Q: The target is an HPr family phosphocarrier protein from Oceanirhabdus.

Target sequence: MNNKCMEVKIEKDLQMTEFIEISEKLSRFMSDVSLKHENKNGNMKSIISLMAMNLKMGDTVTIEAVGSDCEEAVEFVKGMIK

Starting minibinder: GPAIEPVIEARGSSPPEARRRALRLADRILLARRGLDADDADDDDEFFALLRRNADSPRFRRLLDDADEPYIEVFTSGPNTYRVRIR

A: All structures here are computed rather than measured, and each effect rests on how a prediction model scores the interface.

Q: The first variant changes binder Leu23 to Ala in helix 1 and Leu64 to Asn in helix 3. Leu23 rests on target Asn43, and Leu64 on target Met16 and Met51. What happens?

A: It is inferior by the score, so the starting design remains the template. Ala23 lies against target Lys45 and Ser46, while Asn64 only grazes target Met51. A polar amide probably covers the methionines poorly, though either substitution could be responsible.

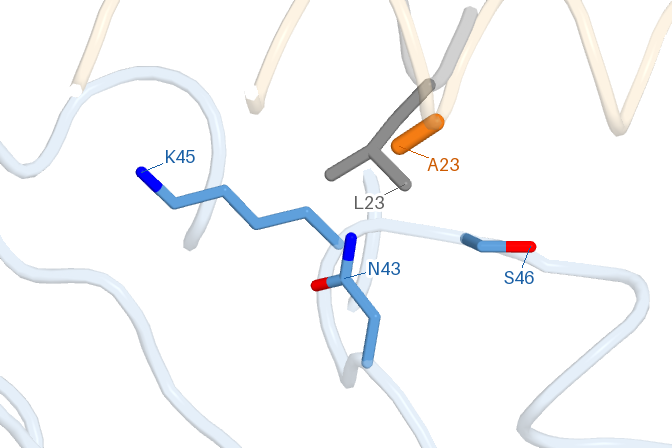
Binder Leu23 to Ala near target Asn43, Lys45 and Ser46, with the old side chain gray, the new one orange and target residues blue. In every panel, a dashed line is a polar contact in that particular model; some don't hold up in repeat predictions, and the text doesn't count them.

Q: What about Pro16 to Tyr in helix 1 with Leu51 to Arg in helix 2? The proline touches target Met30, and the leucine target Ile20 and Ile47.

A: The pair is predicted to diminish binding greatly, and no reliable pose emerges. Placing a charge against two isoleucines is a plausible cause, but the tyrosine may contribute.

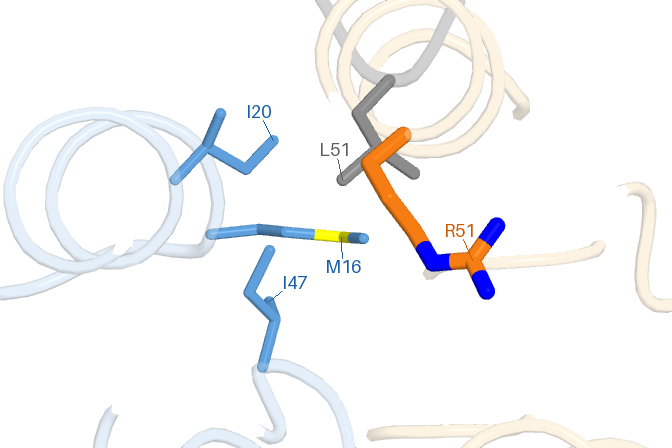
Binder Leu51 to Arg beside target Met16, Ile20 and Ile47.

Q: Binder Ala38 sits in a loop without lasting target contact. How does Ala38 to Thr fare?

A: It is superior by the score and becomes the template. Thr38 makes no stable contact either, so the contacts leave the gain unexplained.

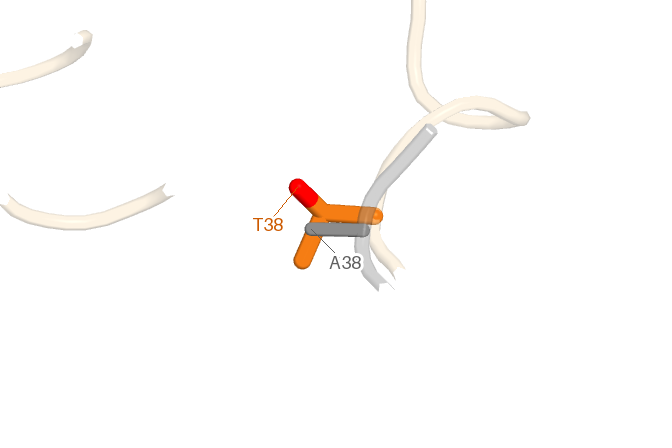
Binder Ala38 to Thr, with no target residue close enough to draw.

Q: Next come Arg34 to Tyr in helix 1 and Glu69 to Asn in helix 3. The arginine has no regular partner, while the glutamate touches target Lys40.

A: Predicted binding is about the same, and neither is kept. Tyr34 finds no partner, and Asn69 just brushes target Lys40 and Ala52. The glutamate's contact appears dispensable.

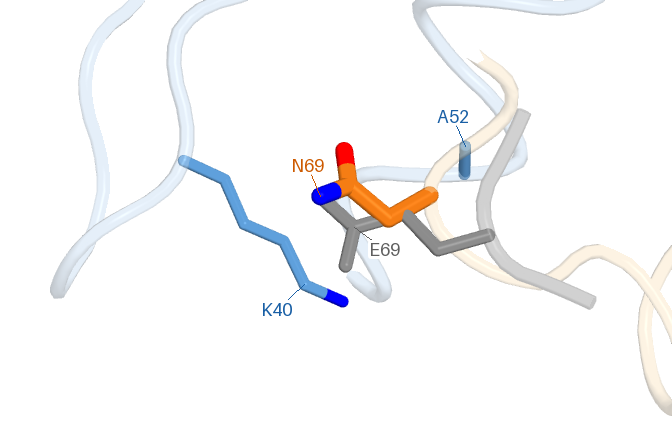
Binder Glu69 to Asn near target Lys40 and Ala52.

Q: Suppose the variant has Arg20 to Tyr in helix 1 and Leu51 to Tyr. Arg20 lies against target Ser27, and Leu51 against target Ile20 and Ile47.

A: It is predicted to bind far more weakly, with no trustworthy placement. An aromatic ring may fit badly where leucine meets the isoleucines, although the two tyrosines cannot be judged separately.

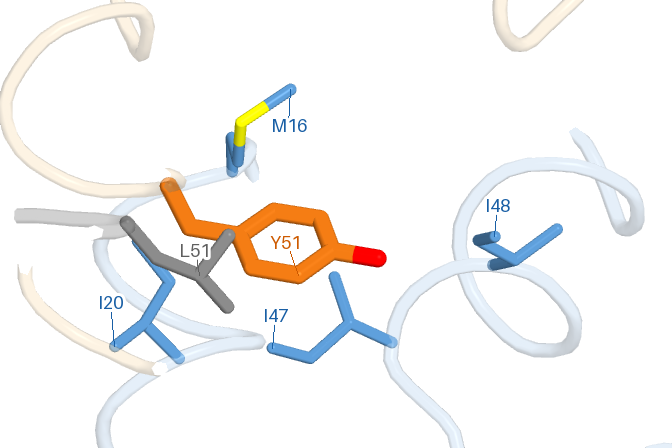
Binder Leu51 to Tyr among target Met16, Ile20, Ile47 and Ile48.

Q: And Leu51 to Met, at that same isoleucine patch, with Asp27 to Trp? In helix 1, Asp27 hydrogen-bonds to target Ser46 and the backbone of target Ile47 and Ile48.

A: This is expected to hurt severely, and the pose becomes uncertain. A small carboxylate is well suited to accepting hydrogen bonds from a hydroxyl and backbone amides. Tryptophan cannot do that, making it a likelier culprit than the conservative methionine.

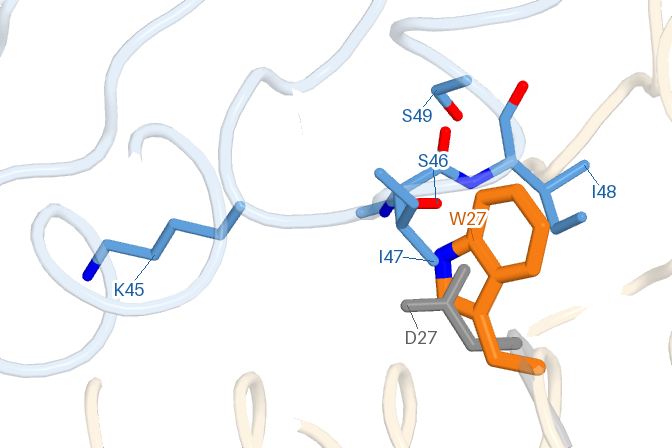
Binder Asp27 to Trp, laid onto the earlier design's pose, by target Ser46, Ile47 and Ile48.

Q: What follows from Leu31 to Thr in helix 1 and Arg61 to Ile in helix 3? Leu31 contacts target Ile48, and Arg61 skims target Met16.

A: The variant is far inferior by the score and has no dependable pose. Threonine may cover target Ile48 poorly, and both new residues are beta-branched, which could unsettle their helices.

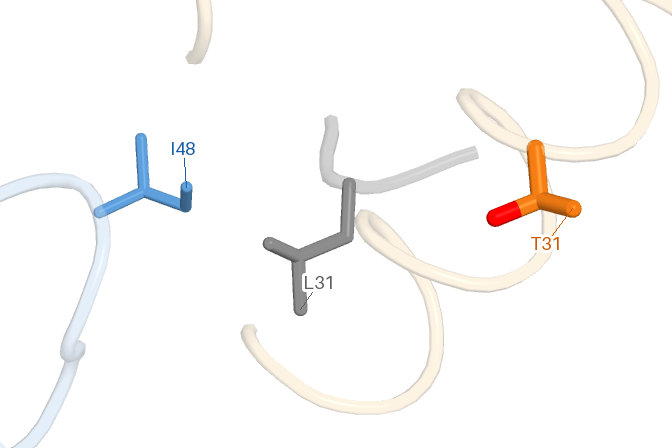
Binder Leu31 to Thr, laid onto the earlier design's pose, near target Ile48.

Q: Does Ser14 to Asn matter? That binder loop residue has no consistent target contact.

A: The score is essentially unchanged, and the template stands. Asn14 also stays free of the target, as might be expected of a polar swap outside the interface.

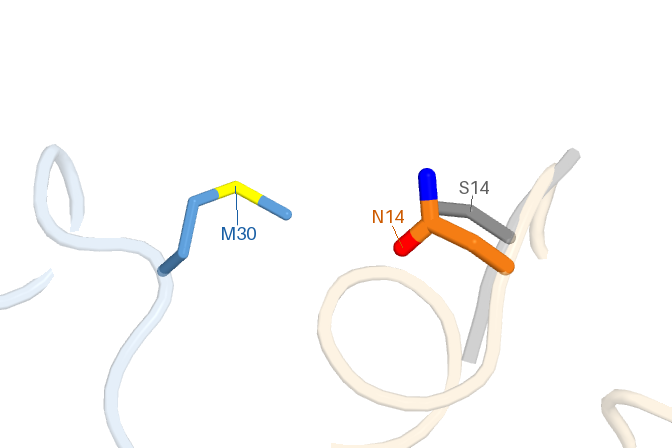
Binder Ser14 to Asn, with target Met30 nearby.

Q: Consider Glu5 to Asp, in a loop with no lasting target contact, and Phe47 to Leu in helix 2, where the ring lightly touches target Ile47.

A: Together they are expected to hurt, so both are dropped. Neither new residue holds a contact, and binder Phe48 now meets target Ile47. The lost ring may have supported the binder's own packing, but the contacts say little.

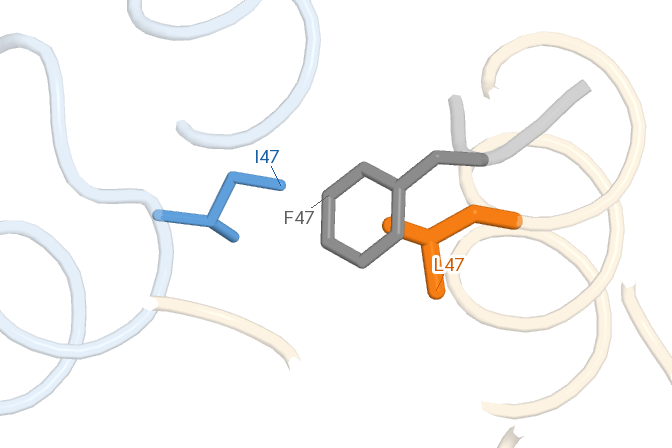
Binder Phe47 to Leu near target Ile47.

Q: How about Asp27 to Thr and Leu30 to Tyr, both in helix 1? Asp27 makes its hydrogen bonds to target Ser46, Ile47 and Ile48, and Leu30 leans on target Ile48.

A: Predicted binding is greatly diminished, with no convincing pose. Threonine is shorter than aspartate and neutral, so it probably cannot reproduce those bonds. The tyrosine could also crowd target Ile48.

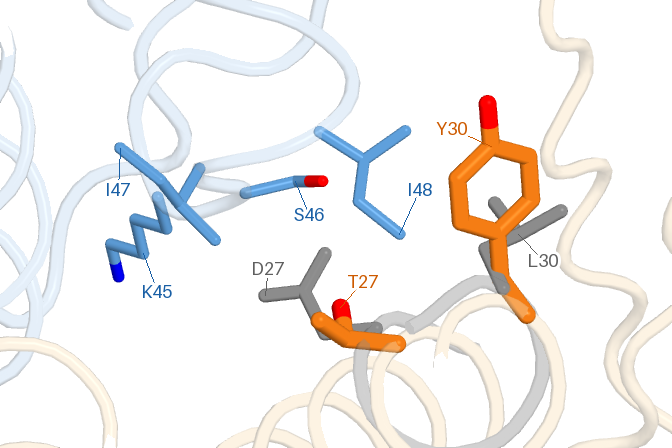
Binder Asp27 to Thr and Leu30 to Tyr beside target Lys45, Ser46, Ile47 and Ile48.

Q: Another variant pairs Arg20 to Ile with Ala55 to Phe. Arg20 touches target Ser27, and Ala55, in a loop, touches target Met16.

A: It is predicted to bind much more weakly, and its placement is unresolved. Isoleucine may suit the polar surroundings poorly, or a rigid ring may sit awkwardly by the methionine. The cause remains open.

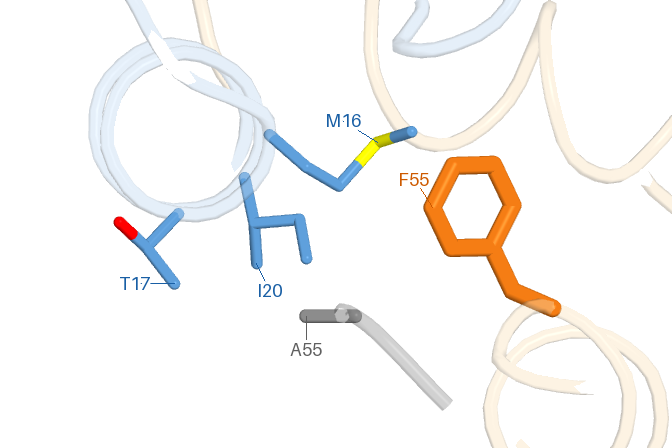
Binder Ala55 to Phe, laid onto the earlier design's pose, near target Met16, Thr17 and Ile20.

Q: What do Arg19 to Lys in helix 1 and Phe60 to Leu in helix 3 do? Arg19 forms a salt bridge with target Asp32, and Phe60 rests on target Met16.

A: They are predicted to boost binding, and both enter the template. Lys19 keeps the salt bridge, Leu60 keeps the methionine contact, and binder Leu64 now reaches target Phe19. The smaller leucine may let helix 3 settle differently, though the credit cannot be divided.

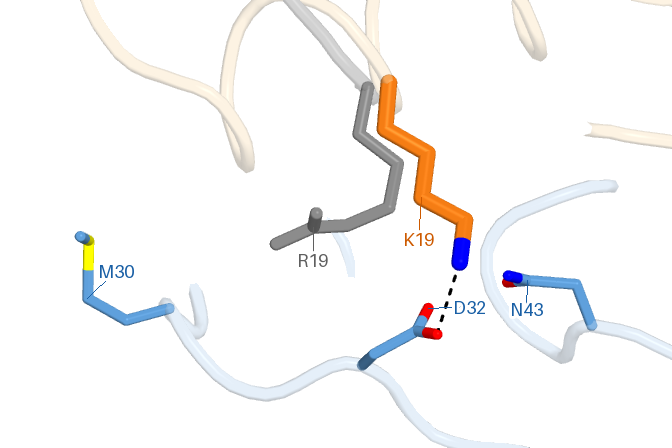
Binder Arg19 to Lys near target Met30, Asp32 and Asn43.

Q: Binder Leu63, in helix 3, now lies against target Met51. What is the effect of Leu63 to Asp?

A: The score hardly moves, and Leu63 stays. Asp63 has no persistent contact, but binder Leu60 picks up target Met51, which may compensate.

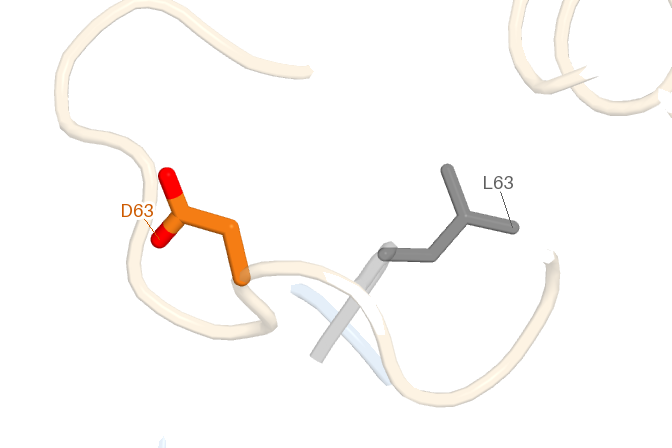
Binder Leu63 to Asp, with the old binder laid onto the new pose and no target residue close enough to draw.

Q: Take Leu64 to Tyr with Pro70 to Ile. Leu64 touches target Met16, Phe19 and Met51, while Pro70, in a loop, has no steady partner in this template.

A: This variant is superior by the score and is the new template. Tyr64 retains those partners, and Ile70 reaches target Ile48. Binder Leu63 also gains target Ile48, and binder Ala67 gains target Met51 and Ala52. Broader hydrophobic coverage is the likely benefit.

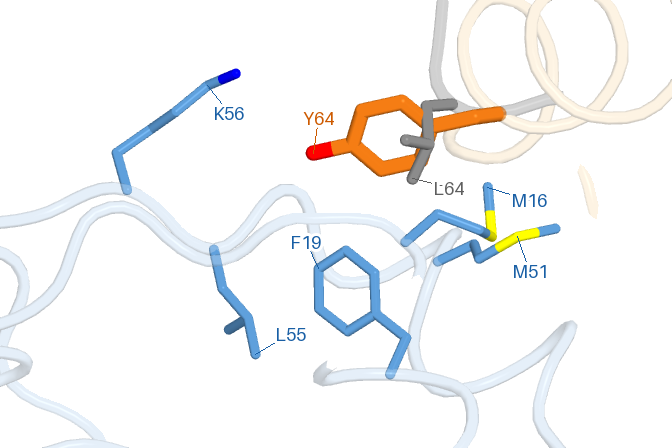
Binder Leu64 to Tyr among target Met16, Phe19, Met51, Leu55 and Lys56.

Q: What if Tyr64 to Leu accompanies Ala55 to Arg? Both old residues touch target Met16, and the tyrosine also meets target Phe19 and Met51.

A: Predicted binding stays level, so the template is retained. Both new residues keep the same partners, arginine presumably through its hydrocarbon stem. Position 55 can evidently hold a long side chain, and the previous gain may owe more to Ile70 than Tyr64, although neither is isolated.

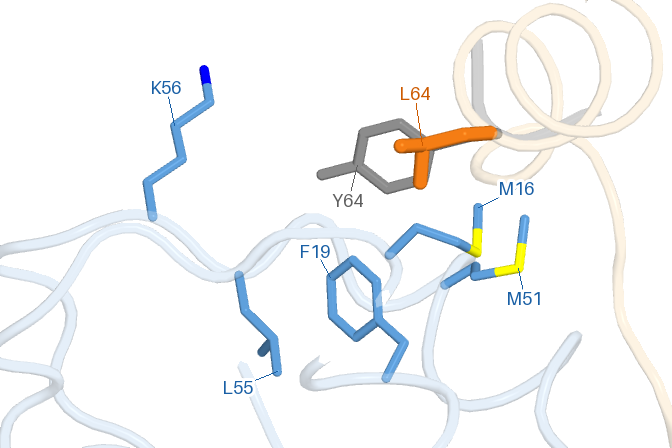
Binder Tyr64 to Leu beside target Met16, Phe19, Met51, Leu55 and Lys56.

Q: In helix 1, Pro16 now only grazes target Met30, and Arg20 touches target Ser27. How do Pro16 to Val and Arg20 to Thr compare?

A: The variant is predicted to bind more tightly, and both substitutions are carried forward. Val16 settles against target Asp32 and Thr20 against target Lys45, although binder Asp45 loses a salt bridge to target Arg28. Compact residues may fit well here, and threonine offers a small polar group without repelling the lysine.

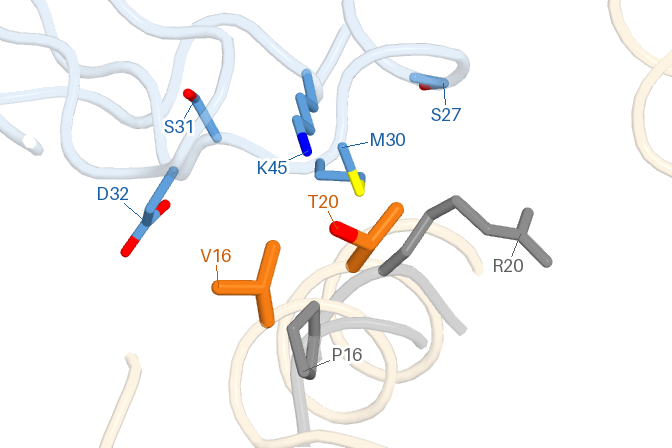
Binder Pro16 to Val and Arg20 to Thr near target Ser27, Met30, Asp32 and Lys45.

Q: What about Leu30 to Met alone, where helix 1 covers target Ile48?

A: It is comparable by the score and is not adopted. Met30 keeps that contact, though binder Leu31 loses it. Either flexible hydrophobic side chain seems adequate at position 30.

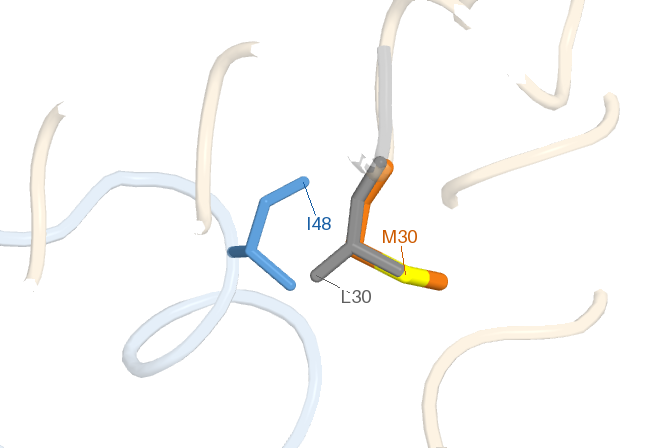
Binder Leu30 to Met against target Ile48.

Q: And Phe48 to Lys in helix 2 with Ala67 to Ile in helix 3? Phe48 covers target Ser23 and Glu24, and Ala67 sits against target Met51 and Ala52.

A: They are expected to hurt badly. Lys48 touches target Ile20 and forms a salt bridge with target Glu24, but the binder shifts. Ile67 merely brushes target Lys40, and helix 1 loses contacts with target Asp32 and Asn43. Losing the ring or crowding the alanine's site may outweigh the new charge pair.

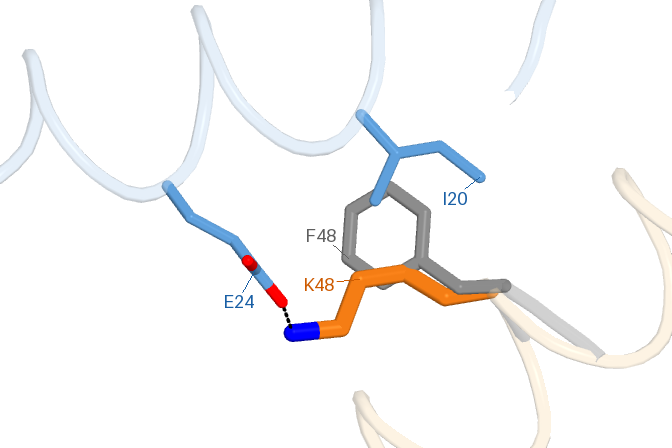
Binder Phe48 to Lys, with the old binder laid onto the new pose, near target Ile20 and Glu24.

Q: Which design is best overall?

A: The template with Pro16 to Val, Arg19 to Lys, Arg20 to Thr, Ala38 to Thr, Phe60 to Leu, Leu64 to Tyr and Pro70 to Ile. It is far superior to the start by the score, with a confidently predicted interface.

Final sequence: GPAIEPVIEARGSSPVEAKTRALRLADRILLARRGLDTDDADDDDEFFALLRRNADSPRLRRLYDDADEIYIEVFTSGPNTYRVRIR

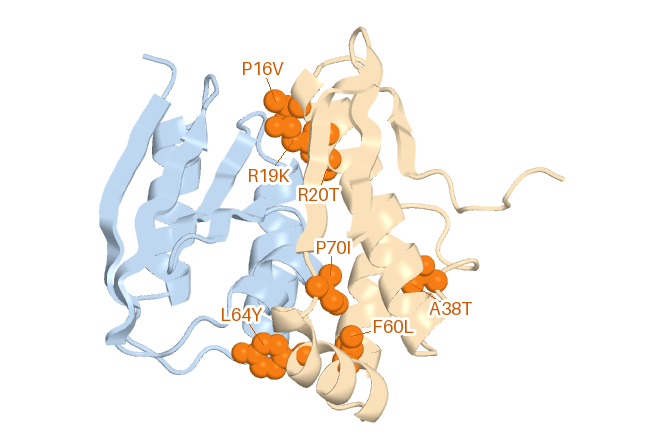
The final complex, with the target pale blue, the binder pale orange and side chains that differ from the start as orange spheres.

Q: What does this target want from a binder?

A: The predictions favor a polar anchor flanked by hydrophobic cover. Binder Asp27 bonds to target Ser46 and the backbone of Ile47 and Ile48, while binder Arg24 bonds to target Ser27 and the backbone of Lys45. Positive residues at binder positions 19 and 52 pair with target Asp32 and Glu24, and compact ones suit binder positions 16 and 20.

Binder Leu30, Leu31 and Ile70 supply aliphatic cover for target Ile48. Binder Leu51 covers target Ile20, and binder Phe48 lies over target Ser23 and Glu24. The target's Met16, Phe19 and Met51 patch favors leucine at binder position 60, leucine or tyrosine at 64, and probably a small residue at 67.

The predictions argue against replacing binder Asp27, Phe47 or Leu51, putting polar residues at binder positions 31 or 64, and trading Phe48 for a salt bridge. Each of these cautions comes from paired substitutions, so the blame on any single position is an inference.